The binder covers one face of the β-sheet of bS6, a small ribosomal subunit protein from candidate phyla bacteria, along with the adjoining loops. Hydrophobic and aromatic side chains lie among charged ones on this surface.

Target sequence: MLIIWPGGFMRSYENILILDPTIEEDAIEKELKEIENLIKKGGGEIISIDKWGKKKLAYPIKKNDTGYYFLLNLKLKPKAVGDIELKYKLNQNILRYSIIGKEEDAKL

Starting binder, an 89-residue miniprotein: DPELRRVRALNRDYRRRVREDPQYALEGARTFRRLARTARSPAARAFARAQIYYLRFAAGDDDASKVYVVGPGGYQAPDGTPFPADFLQ

Computed backbone of the complex, before any changes:
Amino acid sequence: MLIIWPGGFMRSYENILILDPTIEEDAIEKELKEIENLIKKGGGEIISIDKWGKKKLAYPIKKNDTGYYFLLNLKLKPKAVGDIELKYKLNQNILRYSIIGKEEDAKL
Amino acid sequence: DPELRRVRALNRDYRRRVREDPQYALEGARTFRRLARTARSPAARAFARAQIYYLRFAAGDDDASKVYVVGPGGYQAPDGTPFPADFLQ
């Protein structure tokens, strides 16, 4: 796999989402489908979604002691990351997010 | 690089534990902060540095959302701008 930094090719990302613990489980599923659609609309690919469930936080986030955790493994063009981040920032149900690009093992 | 393999294995153990209980990420972040300073292998140090933000974020410790990429020189913004070497202090 050829990694070109930045811009022209797909890169692997780990995306952790911590969602508002007060929303119903069916609303959580709706949020995940909307996030999937957002990623696909930007030309991205979802490799896996790992649902950790509702977890106790070590530190409160916006006065919540718990949060719904999801770990997504994605392939994105680097330019799409900004668009996704903008949508995450505007989403009231997402308490925190992290999008971390990974360097492929073949380069190291 | 045997040291890098050991640090990768330790990280896999922490990721399993953190998935069960994110509170373990606090211990993991402390451990990888130490390894980022003390590992003999530059690759092991770089790998350890890359895990610190993931683990602190998983614990809910970091009150700011982050987007970054791990590159040859450590953490970088998506545009390639490197983070300062001491940002993990």
């Amino acid at each position: 796999m050829l990694i070109i930094w930045p811009g022209g090719f797909m890169r692997s990302y780990e995306n952790i989402l911590i969602l508002d613990p007060t929303i119903e489980e069916d609303a959580i599923e709706k949020e995940l489908k909307e996030i999937e659609n957002l990623i696909k609309k930007g030309g991205g690919e979802i490799i896996s979604i790992d649902k950790w469930g509702k977890k106790k936080l070590a530190y409160p986030i916006k006065k919540n002691d718990t949060g719904y955790y999801f770990l997504l493994n994605l392939k994105l063009k680097p330019k799409a990351v900004g668009d996704i981040e903008l949508k995450y920032k505007l989403n009231q149900n997402i308490l925190r997010y992290s999008i971390i690009g990974k360097e492929e093992d073949a380069k190291l | 690089d045997p040291e890098l393999r050991r640090v990768r294995a330790l990280n896999r153990d922490y990721r399993r534990r953190v998935r069960e209980d994110p509170q373990y990420a606090l211990e993991g972040a402390r451990t990888f902060r130490r390894l980022a300073r003390t590992a003999r292998s530059p690759a092991a140090r770089a790998f350890a540095r890359a895990q610190i933000y993931y683990l602190r974020f998983a614990a809910g410790d970091d009150d700011a959302s982050k987007v970054y990429v791990v590159g040859p020189g450590g953490y970088q913004a998506p545009d390639g701008t490197p983070f300062p070497a001491d940002f993990l202090q």

All structures and binding effects described here come from computation, not measurement. Each step mutates the working design, the best binder so far, and only improvements are carried forward.

## Step 1: p.Val67Leu

Binder Val67, in the loop after helix 3, rests against target Glu85 and Ile99. The binder bearing p.Val67Leu is predicted to engage the target less tightly than the working design does. No reliable pose emerges, and the longer side chain may fit poorly in this arrangement.

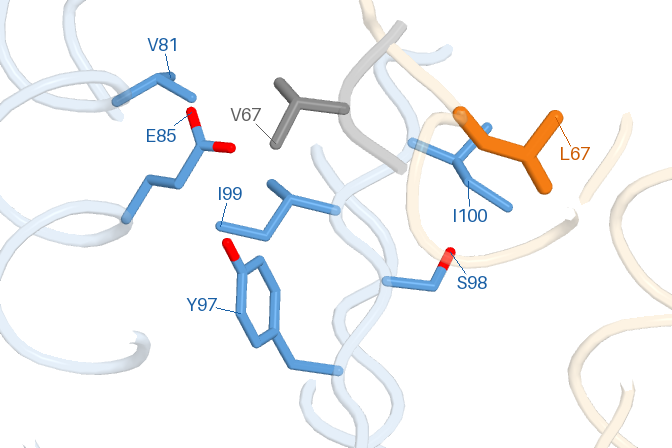
The p.Val67Leu variant overlaid on the earlier pose, with the old side chain gray, the new one orange, and target residues including Glu85 and Ile99 blue. Dashes in these pictures mark polar contacts in a single prediction; the text goes by what most predictions agree on, which may be fewer bonds.

## Step 2: p.Tyr68Ile

Binder Tyr68 touches target Ile100 and forms backbone hydrogen bonds with Ile99 and Gly101. Introduce p.Tyr68Ile and what you get is a predicted improvement in binding, so it joins the working design.

Isoleucine keeps these contacts, while binder Tyr53 gains target Ser98 and Ile100, and binder Val67 gains target Val81. A compact, β-branched residue may let this segment settle more closely against the sheet.

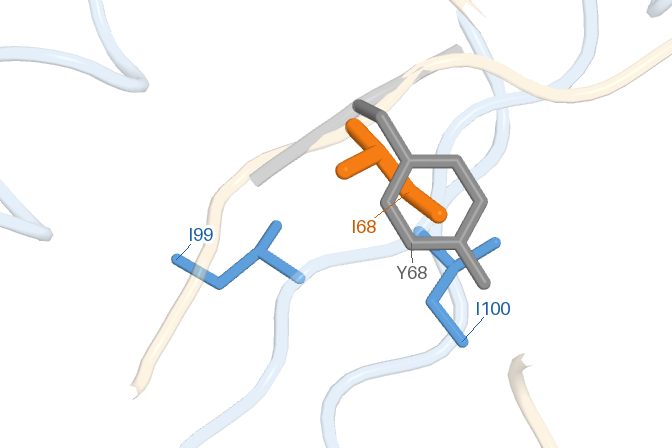
Mutation p.Tyr68Ile beside target Ile99 and Ile100.

## Step 3: p.Arg19Gln

Arg19, in binder helix 1, forms a salt bridge with target Asp50, lies against Trp52, and hydrogen-bonds with Lys51 and Lys55. The complex formed with p.Arg19Gln is likely much looser than with the working design. Its pose is uncertain, but the shorter, neutral glutamine cannot supply the salt bridge, a plausible cause.

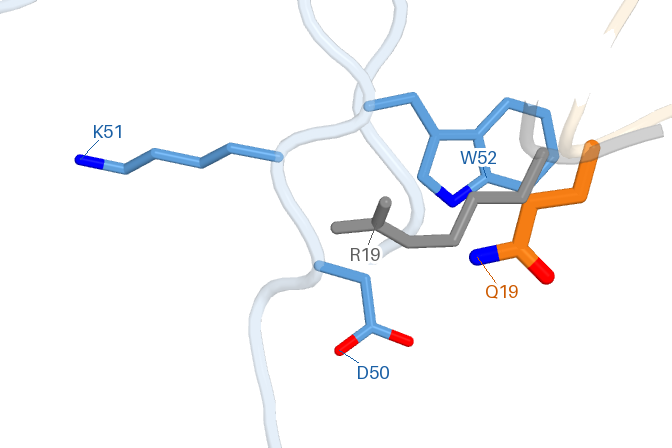
Mutation p.Arg19Gln with target Asp50, Lys51 and Trp52.

## Step 4: p.Tyr75Arg

Binder loop residue Tyr75 has no persistent target contact at this stage. The p.Tyr75Arg mutation is predicted to be strongly unfavorable for binding, and the binder cannot be placed reliably. The contacts offer no explanation, though the ring might support the loop's own shape.

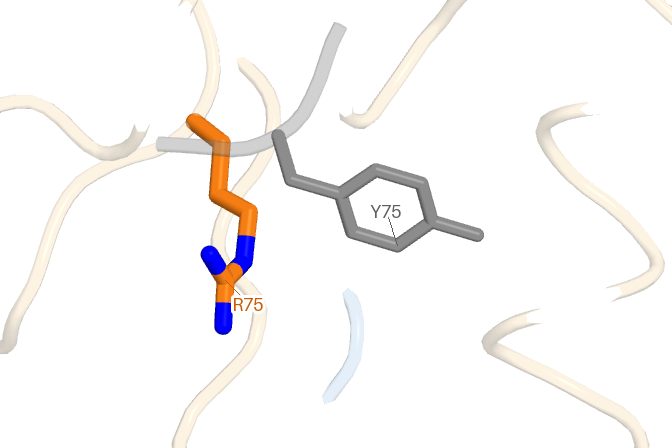
The p.Tyr75Arg variant overlaid on the earlier pose, with no target residue close enough to draw.

## Step 5: p.Val67Leu

With Ile68 beside it, binder Val67 now touches target Val81, Glu85 and Ile99. Where p.Val67Leu is made, the predicted affinity slips sharply. The pose is again unresolved, perhaps because leucine cannot fit the space that valine occupies.

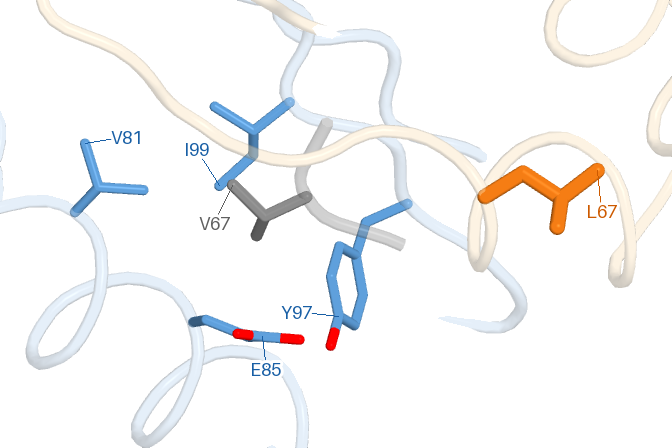
The p.Val67Leu variant overlaid on the earlier pose, near target Val81, Glu85 and Ile99.

## Step 6: p.Asp86Asn

Asp86, near the binder's C-terminus, makes no lasting contact with the target. With p.Asp86Asn, the computed affinity falls. Asparagine makes none either, although binder Ala59 gains a backbone hydrogen bond with target Tyr59. These contacts do not account for the decline, so removing the charge may act indirectly.

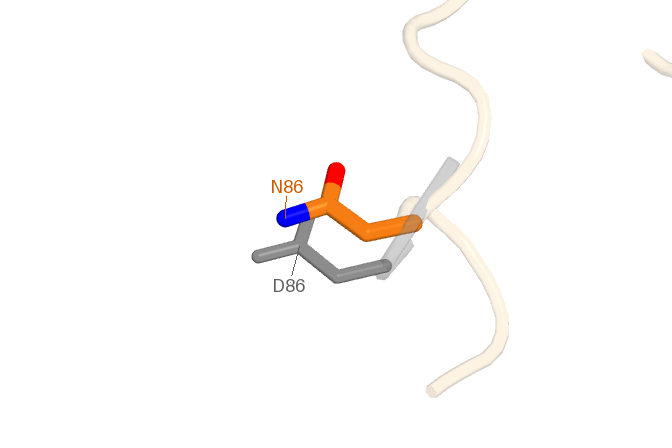
Mutation p.Asp86Asn, with no target residue close enough to draw.

## Step 7: p.Val69Gln

Binder loop residue Val69 sits against target Arg11 and Gly101. The binder bearing p.Val69Gln is predicted to engage the target far less tightly than the working design does. No dependable pose is found. A flexible, polar glutamine probably replaces valine's compact packing poorly.

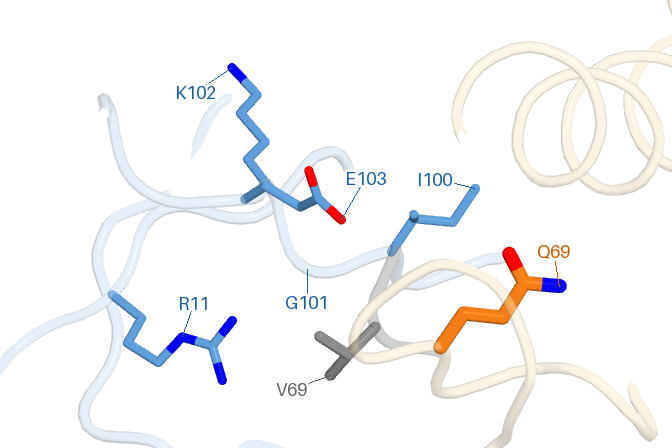
Mutation p.Val69Gln near target Arg11 and Gly101.

## Step 8: p.Thr31Glu

Thr31, in binder helix 2, has no regular contact with the target. Introduce p.Thr31Glu and the prediction is a large improvement in binding, which carries it into the working design.

Glutamate also stays off the target, but binder Leu26, in the same helix, picks up contact with target Tyr59. Glutamate suits helices better than threonine and might steady this one, although the contacts alone do not explain so large a gain.

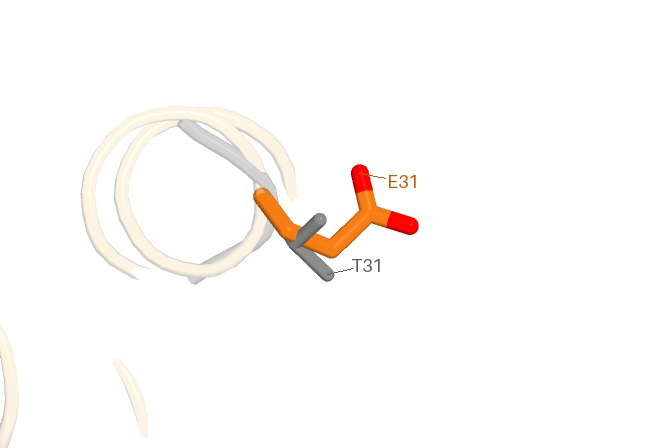
Mutation p.Thr31Glu, with no target residue close enough to draw.

## Step 9: p.Val67Leu

In the design carrying Glu31 and Ile68, binder Val67 still lies against target Val81, Glu85 and Ile99. The complex formed with p.Val67Leu is likely tighter than with the working design, and the mutation is kept.

The pose shifts, leaving Leu67 without a steady target contact. Binder Tyr54 gains a hydrogen bond to target Glu14, while binder Gly60 and Asp63 engage target Arg96 through a backbone hydrogen bond and a salt bridge, respectively. Binder Tyr53 leaves target Ser98 and Ile100, and binder Arg19 loses its packing on target Asp50 but keeps the salt bridge.

Leucine seems to suit valine's site poorly in all three attempts. Only Glu31 distinguishes this variant from that of step 5, so it may make an alternative pose accessible.

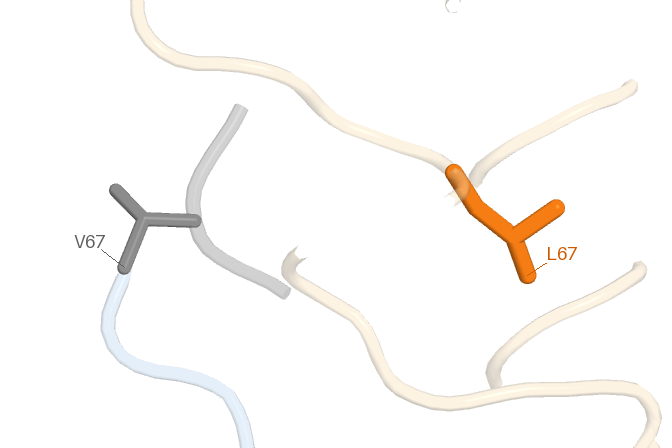
Mutation p.Val67Leu with the old binder overlaid on the new pose and no target residue close enough to draw.

## Step 10: p.Ala59Asp

Ala59 ends binder helix 3, touching target Tyr59 and forming backbone hydrogen bonds with target Ala58 and Tyr59. The p.Ala59Asp mutation is predicted to be highly unfavorable for binding. With no trustworthy pose, one can only infer that a larger, charged group disturbs this close approach of backbones.

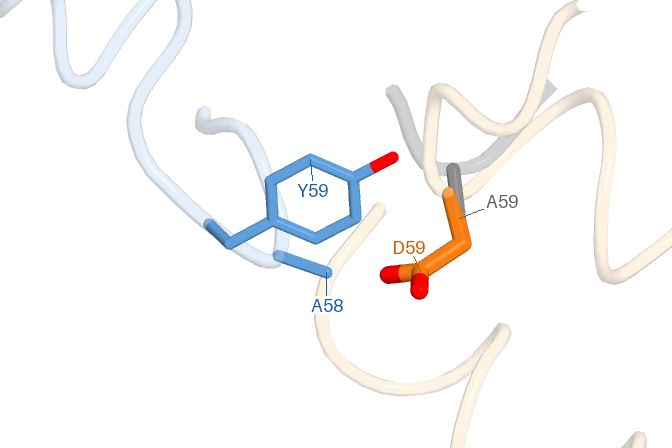
Mutation p.Ala59Asp beside target Ala58 and Tyr59.

## Step 11: p.Gly60Trp

Binder Gly60, just past helix 3, hydrogen-bonds through its backbone to target Arg96. Where p.Gly60Trp is made, the modelled affinity drops steeply, and no clear pose remains. The turn may need glycine's backbone freedom, or lack room for an indole ring.

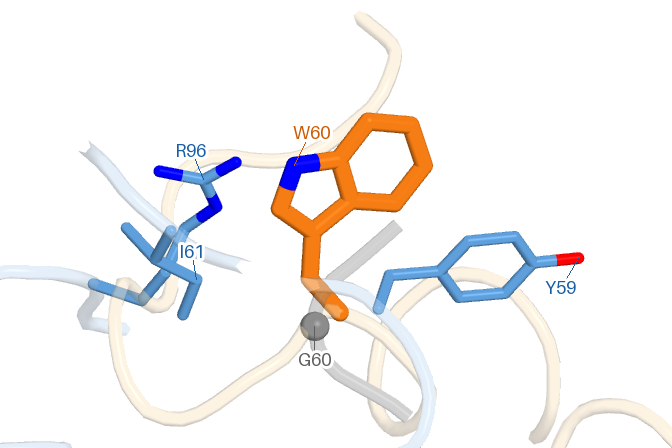
The p.Gly60Trp variant overlaid on the earlier pose, near target Tyr59, Ile61 and Arg96.

## Step 12: p.Ile68Thr

In the shifted pose, binder Ile68 packs against target Ile100. With p.Ile68Thr, the predicted affinity falls greatly, and the binder's placement is uncertain. Threonine keeps the β-branch but is smaller and polar, suggesting that hydrophobic contact matters here.

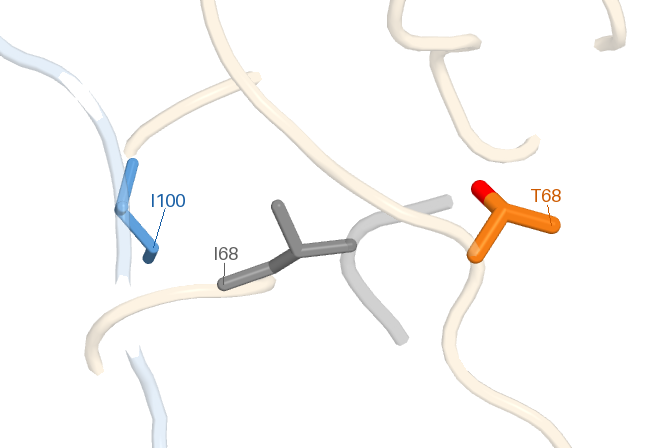
The p.Ile68Thr variant overlaid on the earlier pose, beside target Ile100.

## Step 13: p.Ala59Phe

Binder Ala59 holds its backbone against target Ala58 and Tyr59. The binder bearing p.Ala59Phe is expected to engage the target much less tightly than the working design does. No convincing pose results. Since a hydrophobic ring fails as aspartate does, limited space is a likelier shared cause than charge.

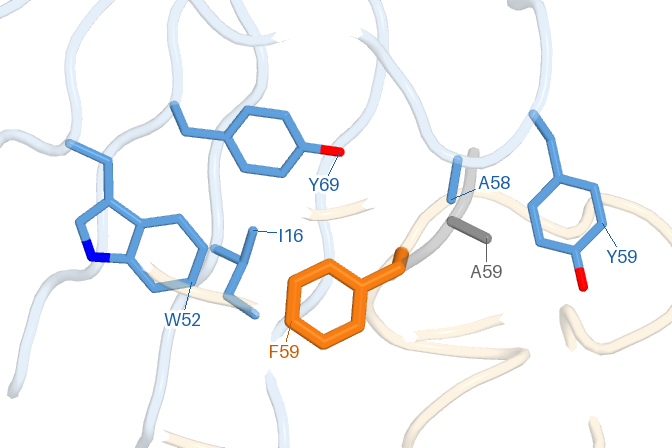
Mutation p.Ala59Phe among target Ile16, Trp52, Ala58, Tyr59 and Tyr69.

## Step 14: p.Arg19Met

Binder Arg19 pairs with target Asp50 and lies against Trp52. Introduce p.Arg19Met and a large decline in binding is predicted, with no well-defined pose. Methionine could pack against tryptophan but, like glutamine, is uncharged. Both results suggest that the positive group matters.

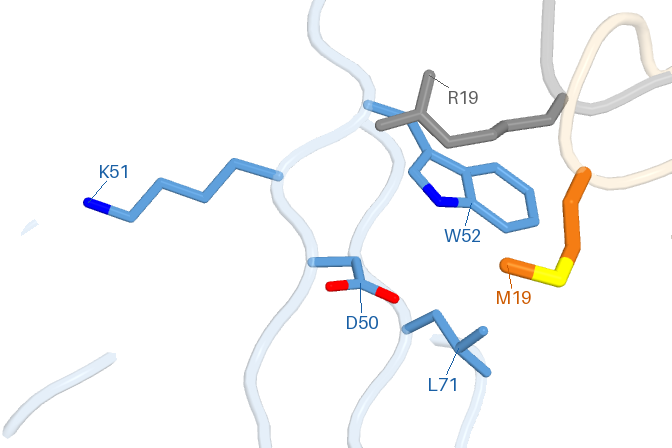
Mutation p.Arg19Met near target Asp50 and Trp52.

## Step 15: p.Ala59Pro

Binder Ala59 contributes both packing and backbone hydrogen bonds at the target's Ala58–Tyr59 loop. The complex formed with p.Ala59Pro is likely far looser than with the working design, and its geometry is uncertain. Proline lacks an amide hydrogen and constrains the helix end, so it may disrupt the same close fit as the other replacements.

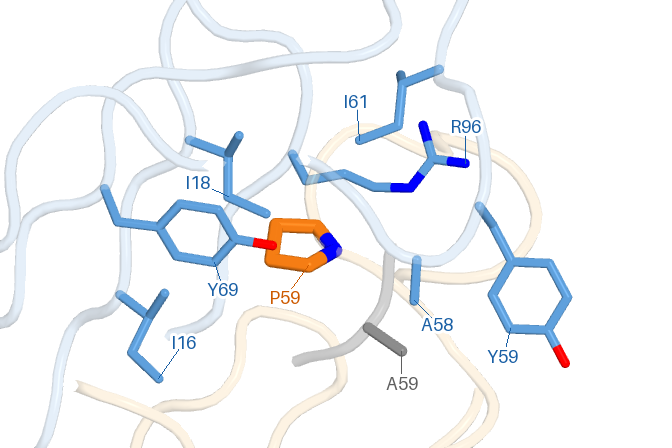
The p.Ala59Pro variant overlaid on the earlier pose, near target Ala58, Tyr59 and Tyr69.

## Step 16: p.Asp61Phe

Asp61, in the binder loop after helix 3, leans on target Tyr59. The p.Asp61Phe mutation is computed to be very unfavorable for binding and yields no reliable pose. Although two aromatic rings could stack, the turn may depend on a small, polar residue.

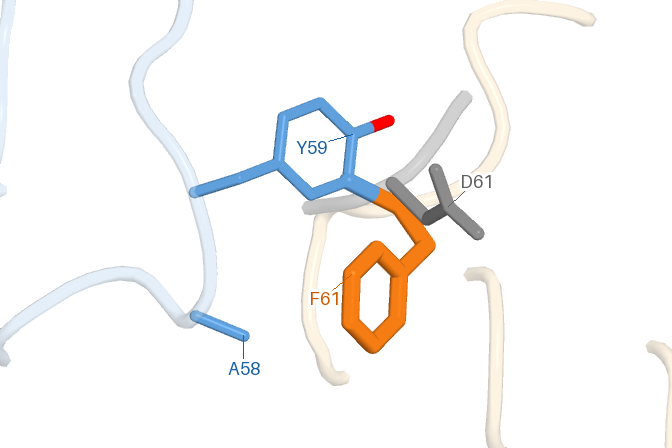
Mutation p.Asp61Phe beside target Ala58 and Tyr59.

## Step 17: p.Phe57Leu

Phe57, in binder helix 3, spans target Ile16, Arg96, Tyr97 and Ser98. Where p.Phe57Leu is made, the predicted affinity slips a long way, and the pose becomes doubtful. Leucine remains hydrophobic but probably cannot cover this patch as a broad, flat ring does.

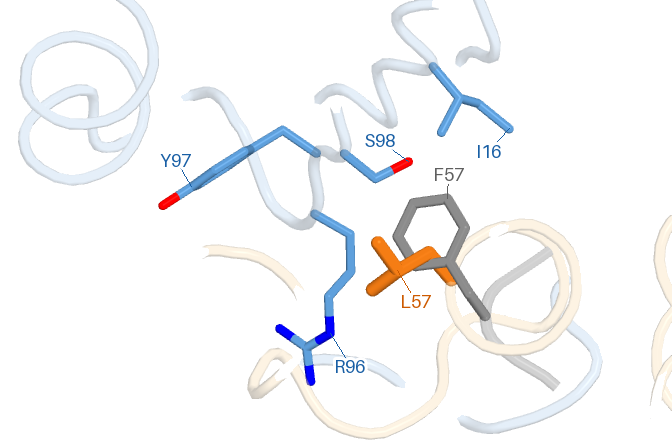
Mutation p.Phe57Leu with target Ile16, Arg96, Tyr97 and Ser98.

## Step 18: p.Ile68Tyr

Binder Ile68 touches target Ile100, and p.Ile68Tyr restores the starting residue. With this mutation, the predicted affinity falls sharply, and no firm pose is obtained. Tyrosine is accommodated in the starting complex, but the shifted arrangement may leave less room for its ring. As in steps 2 and 12, isoleucine is preferred.

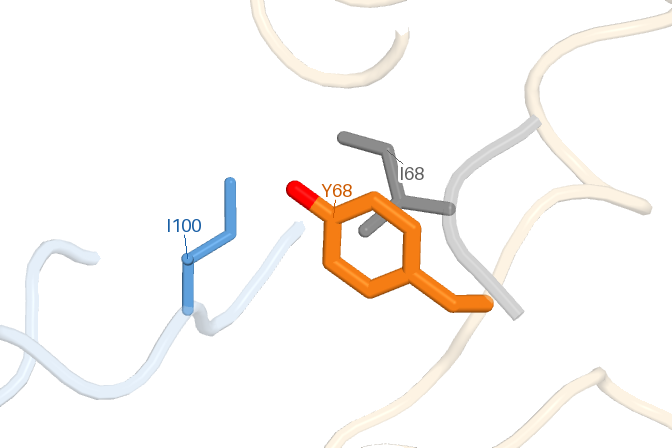
Mutation p.Ile68Tyr beside target Ile100.

## What the target asks of a binder

The best design, reached in step 9, carries p.Thr31Glu + p.Val67Leu + p.Tyr68Ile. It is predicted to bind far better than the starting binder, with a confidently modelled interface.

Final binder: DPELRRVRALNRDYRRRVREDPQYALEGAREFRRLARTARSPAARAFARAQIYYLRFAAGDDDASKLIVVGPGGYQAPDGTPFPADFLQ

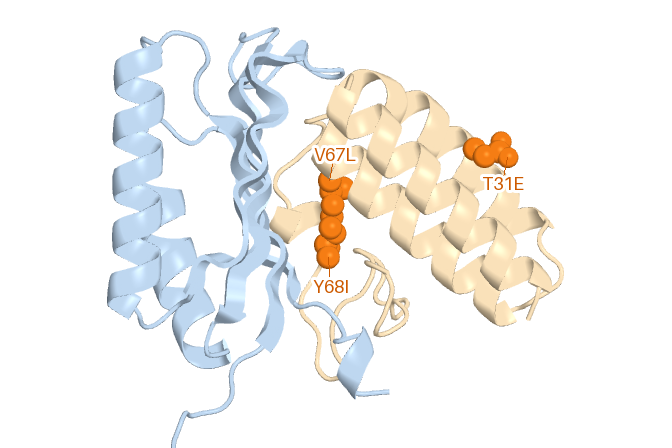
The final complex, with the target pale blue, the binder pale orange, and the side chains that differ from the start as orange spheres.

The predictions favor three side-chain anchors on the binder: arginine at 19 against target Asp50 and Trp52, an aromatic ring at 57 over target Ile16 and Arg96 to Ser98, and a compact hydrophobic residue at 68 against target Ile100. They also favor keeping Ala59, Gly60 and Asp61 where the binder turns past target Tyr59 and Arg96.

In the final model, binder Arg15 and Tyr54 engage target Glu14, binder Asp63 pairs with target Arg96, and binder Tyr75, Phe87 and Leu88 also cover target Ile100. Of these, only Tyr75 is tested, before it makes that contact.

Glutamate at binder position 31 is favored without touching the target, and leucine at 67 only once that glutamate is present. The predictions argue against neutralizing binder Arg19 or Asp86, putting bulk or proline in the turn, shrinking Phe57, or placing polar side chains at 68 and 69.